The target was the ribosomal processing cysteine protease Prp from Anaerococcus, or possibly one domain of it.

Target sequence: MINVDLLIKEGRTVGYEIRGHADFAEHGTDIVCSAVTILAYTCINTLDKYVTDVDFIDDGDILKLKTCENSKEVDVVFDYFETGIQTLLGNYSDYVKLNYKET

Starting nanobody, numbered sequentially along the chain: QLQLVESGGGLVQPGGSLRLSCAASGFFFFLMPMAWVRQPHGKGLEYIATINADGRKIWYSDSVKGRFTISRDNAKNTLYLQMNSLKPEDTAMYYCARLYKRNKEFGVSYKGQGTQVTVSS

Folding the sequences together gives this model.
């Protein structure tokens, strides 16, 4: 089970915390884990193009992303990420969960 | 399992060149910012070069700028350091490192076992 926690502050997404993504099957057969990983790192790398305040940690067990910048570009990139996770939930809700956490 | 394996170190005369390689496995290398860091004997770690995931953002410390070149081949999961015009002060253990970012500054999340570079007559 991959848990995706979107971090919300004053009605806006400011980051996420993802757990359970580091456990690949030996042959990379975990397609849900790979999909979540590409969505998360594409979000990080896209934000890095538009803003300078992007913090991220991946210790192998948890992936964290936070930004203090509020712009339309940041909101759109997080909307893309959220939409990607919601798309996965359409067919893979047994393997991925999306939560919203006020900060 | 995450692994970073450095190679290409050795003994070289001043003014010589070496090319270091780092083989990455167990993670999506092409998504991650990477660095070369070094540790002279009995001293602390020094960041010498960083490179972002797609290779478009590169930084060098002043001690190596113009002499060293960081590069990556994401298809081969390999990080490189071309070292030219080597000096005795470049003598150190060289490590390949995977980065995180906190408070707008990079930090090391993982580093390999290192490869020794020795520059002496």

All structures and outcomes described here were predicted by a model, and none was measured experimentally.

The first candidate carried N103->R in the binder's third complementarity-determining region (CDR3), where the asparagine's backbone hydrogen-bonded to target D55. Versus the starting design, it was predicted to bind about equally well, and it was not kept. Arginine made the same bond, presumably because a main-chain interaction asks little of the side chain.

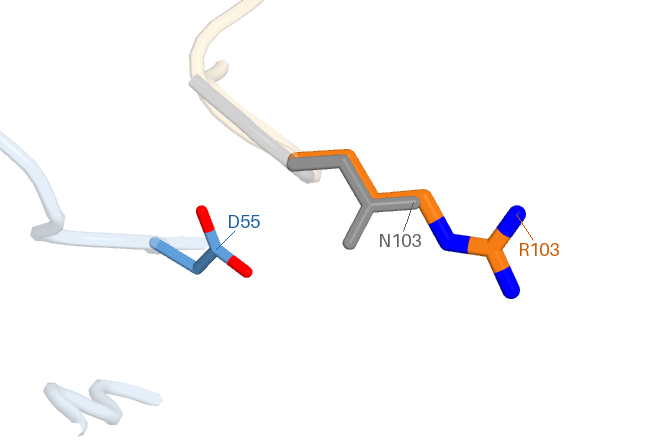
N103->R beside target D55, with the old side chain in gray, the new one in orange and the target in blue. In every panel, a dashed line is a polar contact in that particular model; a bond that most other predictions lack is treated as absent in the text.

The mutation D54->F replaced a CDR2 aspartate that had no consistent partner on the target. The computed verdict was inconsequential, and aspartate stayed. The phenylalanine lay against target N45 and K49, and binder R102 reached target I57, but binder F30 left target I38. These changes may have offset one another.

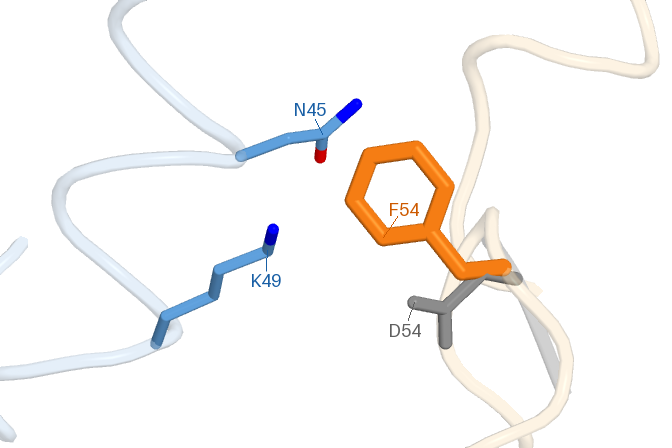
D54->F with target N45 and K49.

N103->K returned to the binder residue whose backbone bonded to target D55. Its predicted effect was to leave binding much as it was, and the running best stood. Lysine preserved the bond, as arginine had, and its charge found no new partner.

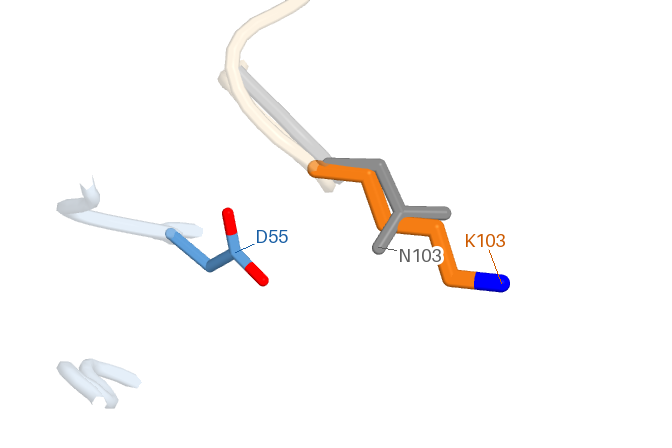
N103->K with target D55.

Y100->R exchanged a CDR3 tyrosine that rested on I57 in a target strand. Against the running best, this candidate was predicted to be the weaker binder. Arginine only grazed target F56 through D59, and F30 again lost target I38. Binder R102 gained target I57 and binder K104 formed a salt bridge with target D53, but these apparently could not replace the ring's packing.

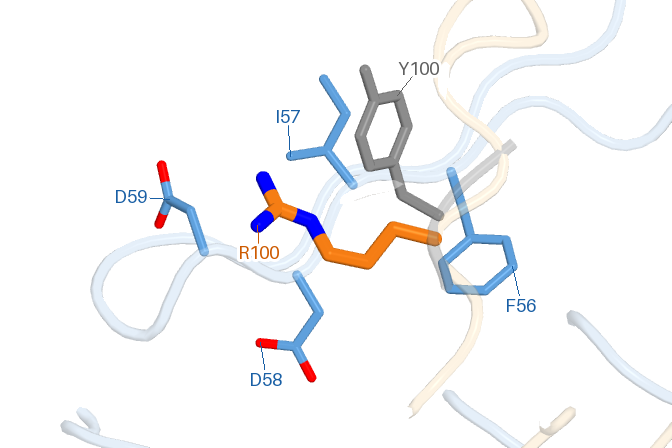
Y100->R with target F56, I57, D58 and D59.

R102->K altered a CDR3 arginine that merely brushed target D55. The model judged the mutation neutral, and it was set aside. Lysine made only marginal contact with target D55 and I57, suggesting that neither basic residue contributed much. The F30 contact disappeared here too, without evident cost.

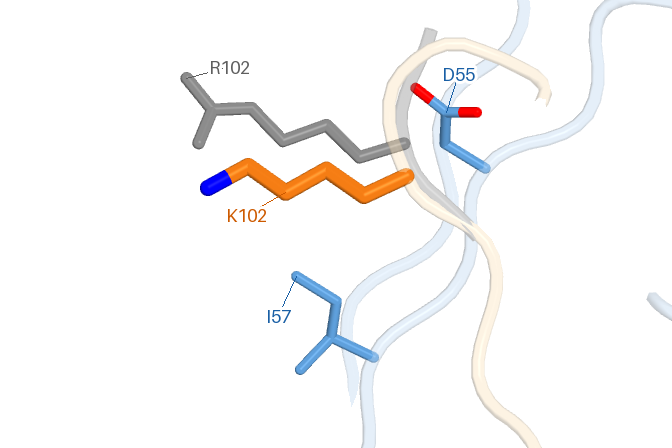
R102->K with target D55 and I57.

K101->W changed a CDR3 lysine that leaned on target F56 and shared a backbone-to-backbone hydrogen bond with it. The expected effect was to weaken binding. The complex could not be modelled reliably, so contacts offered no explanation, although a bulky indole might have hindered the close approach of the backbones.

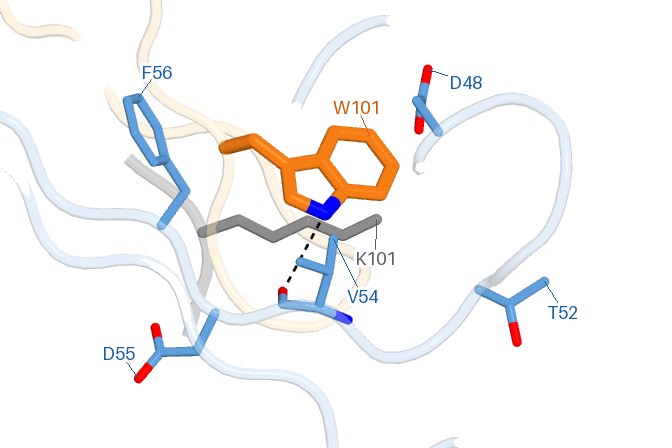
K101->W with target D48, T52, V54, D55 and F56.

K104->L replaced a CDR3 lysine that touched target D53 and bonded through its backbone to target D55. The candidate was predicted to bind about as well as the running best, which was retained. Leucine kept the D53 contact, while the backbone bond and the F30 contact were lost, implying that neither was essential.

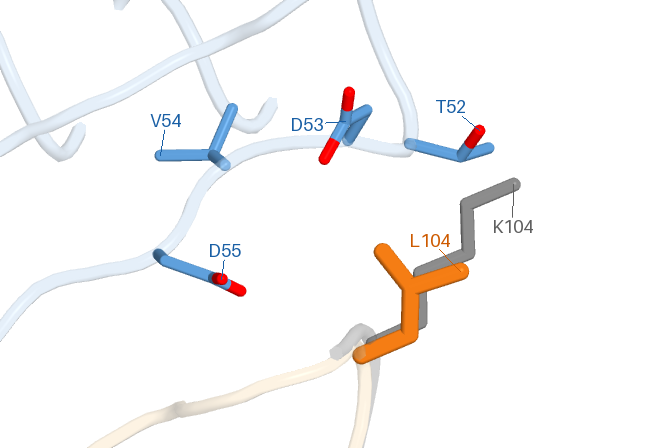
K104->L with target T52, D53, V54 and D55.

In CDR1, L31->K replaced a leucine that sat against I38 and Y41 of a target helix, its backbone bonded to target N45. The computed verdict was severely detrimental. No dependable binding arrangement emerged, but placing a charge against this largely nonpolar surface was a plausible cause.

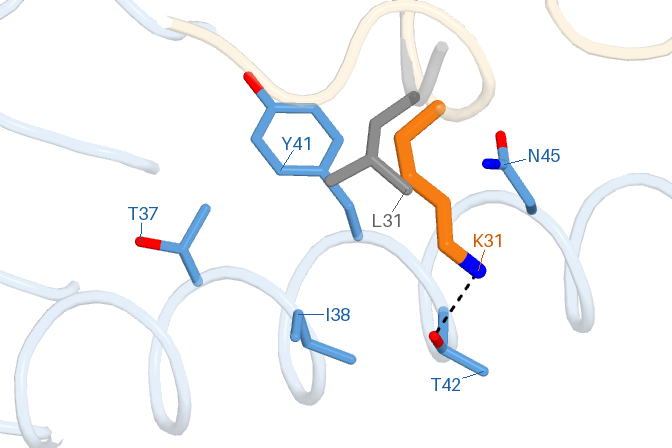
L31->K with target T37, I38, Y41, T42 and N45.

L31->N put a neutral amide in place of the same helix-facing leucine. It was predicted to weaken binding. The binder's placement was again uncertain, but the two substitutions together suggested that this position needed hydrophobicity as well as an absence of charge.

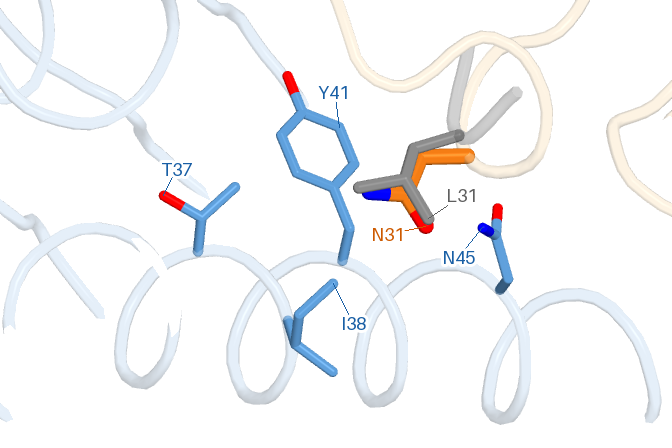
L31->N with target T37, I38, Y41 and N45.

R102->Y revisited the CDR3 arginine that skimmed target D55. This candidate was predicted to be the stronger binder and became the running best, so subsequent candidates carried Y102. The binder shifted, and the tyrosine lay along target D55, F56 and I57. Binder F28, K57 and Y100 gained packing against target I38, D48 and F56, respectively, while binder F30, K101 and K104 lost theirs. A broad ring probably covered this strand better than flexible arginine or lysine could.

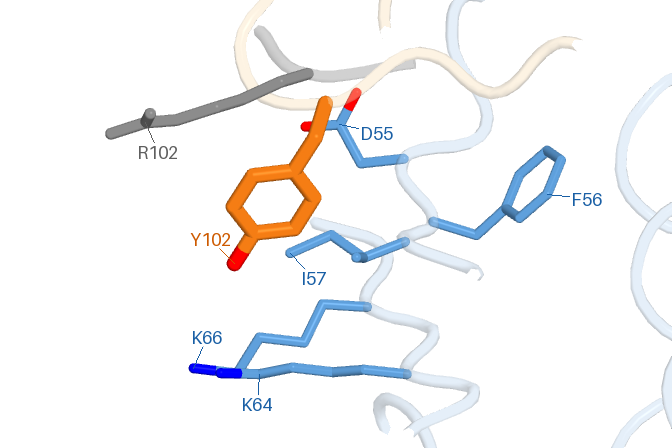
R102->Y with target D55, F56, I57, K64 and K66.

F28->Y added a hydroxyl to the CDR1 ring that contacted S34, T37 and I38 on the target helix. The model rated it strongly detrimental. Tyrosine hydrogen-bonded to S34 and kept T37 but lost I38, and among other rearrangements the salt bridge from binder R98 to target D58 broke. Accommodating the hydroxyl may have pulled the ring from its nonpolar seat.

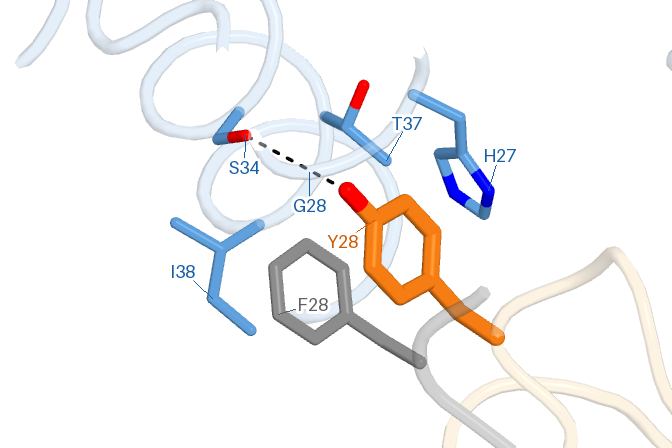
F28->Y with target H27, G28, S34, T37 and I38.

K57->D reversed the charge of a CDR2 lysine that held target D48 through a salt bridge, packing and a hydrogen bond to that residue's backbone. The predicted effect was to weaken binding greatly. The new carboxylate lay near that of D48, and the binder moved. Repulsion in place of attraction was the likely cause, and a new salt bridge from binder K101 to D48 did not compensate.

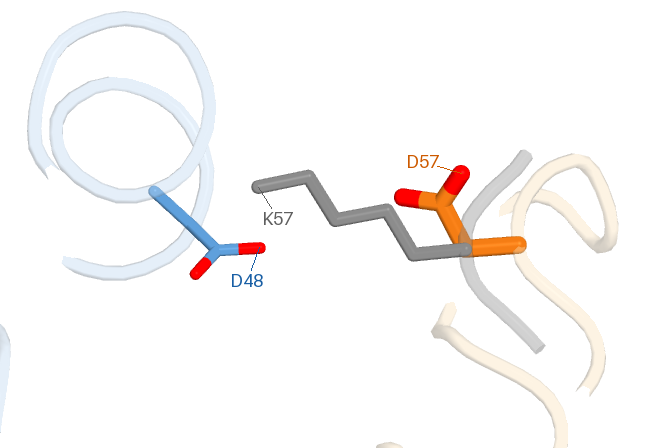
K57->D with target D48.

M32->T shortened a CDR1 side chain that lay against target Y41. Versus the running best, the candidate was expected to bind far more weakly. Threonine still touched Y41, but the binder shifted, losing the R98 salt bridge and the contacts of F28 with target I38 and Y100 with target F56. Methionine's length and flexibility may have supported the orientation those contacts required.

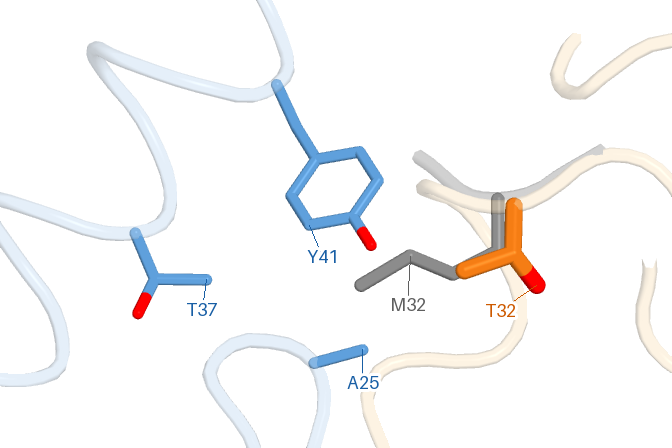
M32->T with target A25, T37 and Y41.

Y100->V replaced the CDR3 tyrosine, which by then spanned target F56, I57 and D58. The computed verdict was detrimental. Valine reached F56 and I57 but not D58, while binder Y102 lost target D55 and F56, and binder F28 lost target I38. Taken with the arginine result, this suggested that the position needed aromatic breadth.

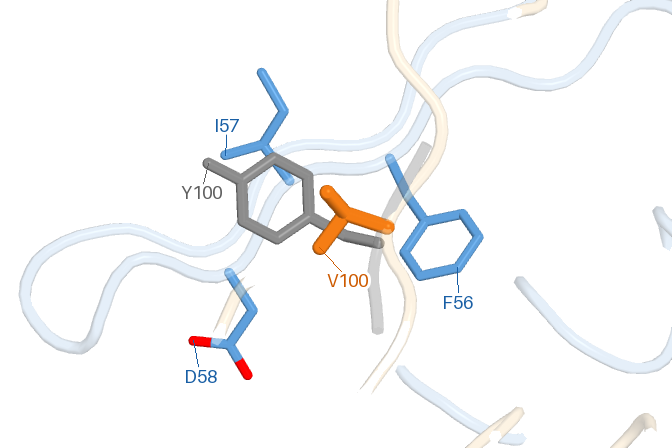
Y100->V with target F56, I57 and D58.

N103->R was tried again, now beside Y102, with the asparagine's backbone still bonded to target D55. This time it was predicted to weaken binding. The bond survived, but the binder shifted and lost the same contacts as with M32->T. A mutation tolerated earlier apparently fitted less well in the arrangement adopted with Y102.

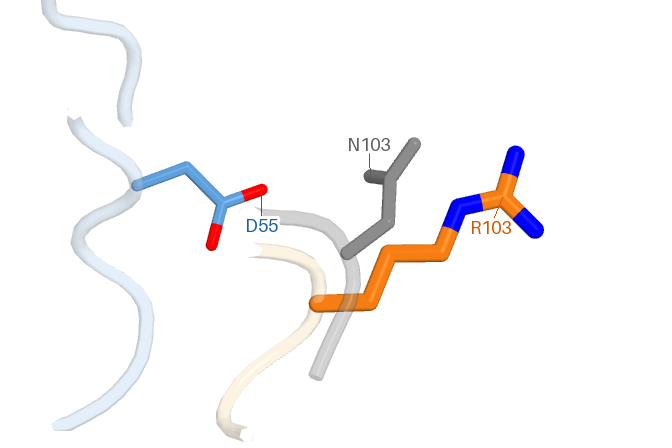
N103->R in the Y102 background, with target D55.

P33->W replaced a proline at the end of CDR1 that touched target F56. The candidate was predicted to bind more strongly than the running best and took its place. Tryptophan kept F56, extended over target D48 and hydrogen-bonded to target N45. Binder N52 also gained a hydrogen bond to target D48, and binder K101 a salt bridge with target D53. The indole probably suited the space between helix and strand by combining a large surface with a hydrogen-bond donor.

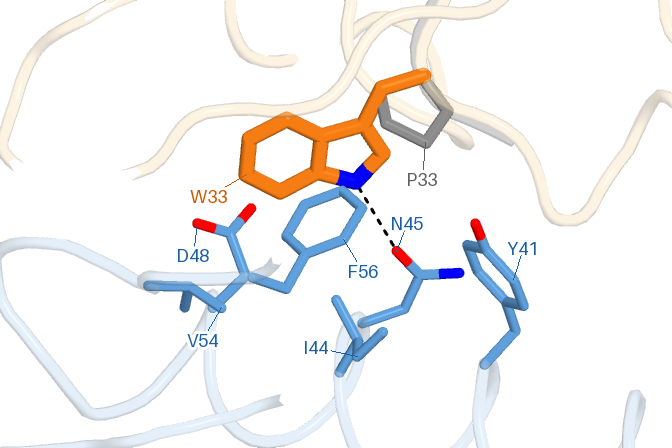
P33->W with target Y41, I44, N45, D48, V54 and F56.

The best design overall combined R102->Y and P33->W. It was predicted to bind far better than the starting nanobody, and its interface was modelled with confidence.

Final sequence: QLQLVESGGGLVQPGGSLRLSCAASGFFFFLMWMAWVRQPHGKGLEYIATINADGRKIWYSDSVKGRFTISRDNAKNTLYLQMNSLKPEDTAMYYCARLYKYNKEFGVSYKGQGTQVTVSS

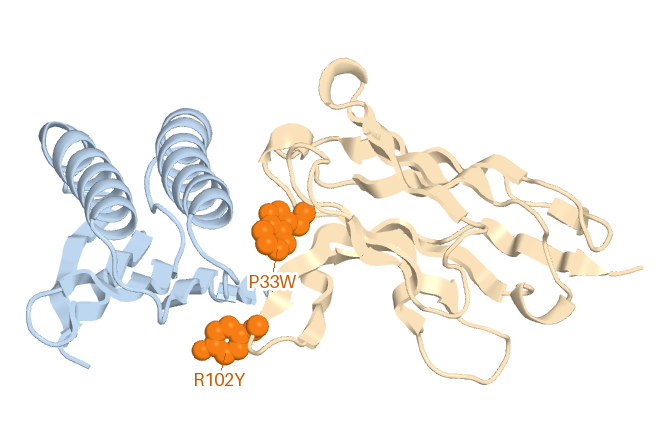
The final complex, with the target in pale blue, the binder in pale orange and the mutated side chains W33 and Y102 as orange spheres.

The predictions favored a binder that engaged both the target's helix and its D55 to D58 strand. Against the helix they preferred the nonpolar binder residues F28, L31 and M32, with a positive charge at binder position 57 facing target D48. Along the strand they preferred aromatic rings at binder positions 100 and 102, accompanied by backbone hydrogen bonds from K101 and N103 and the salt bridge from R98, while W33 joined the two surfaces. They disfavored polar replacements at binder positions 28, 31 and 32, an acid at 57, arginine or valine at 100, tryptophan at 101 and, once Y102 was present, arginine at 103.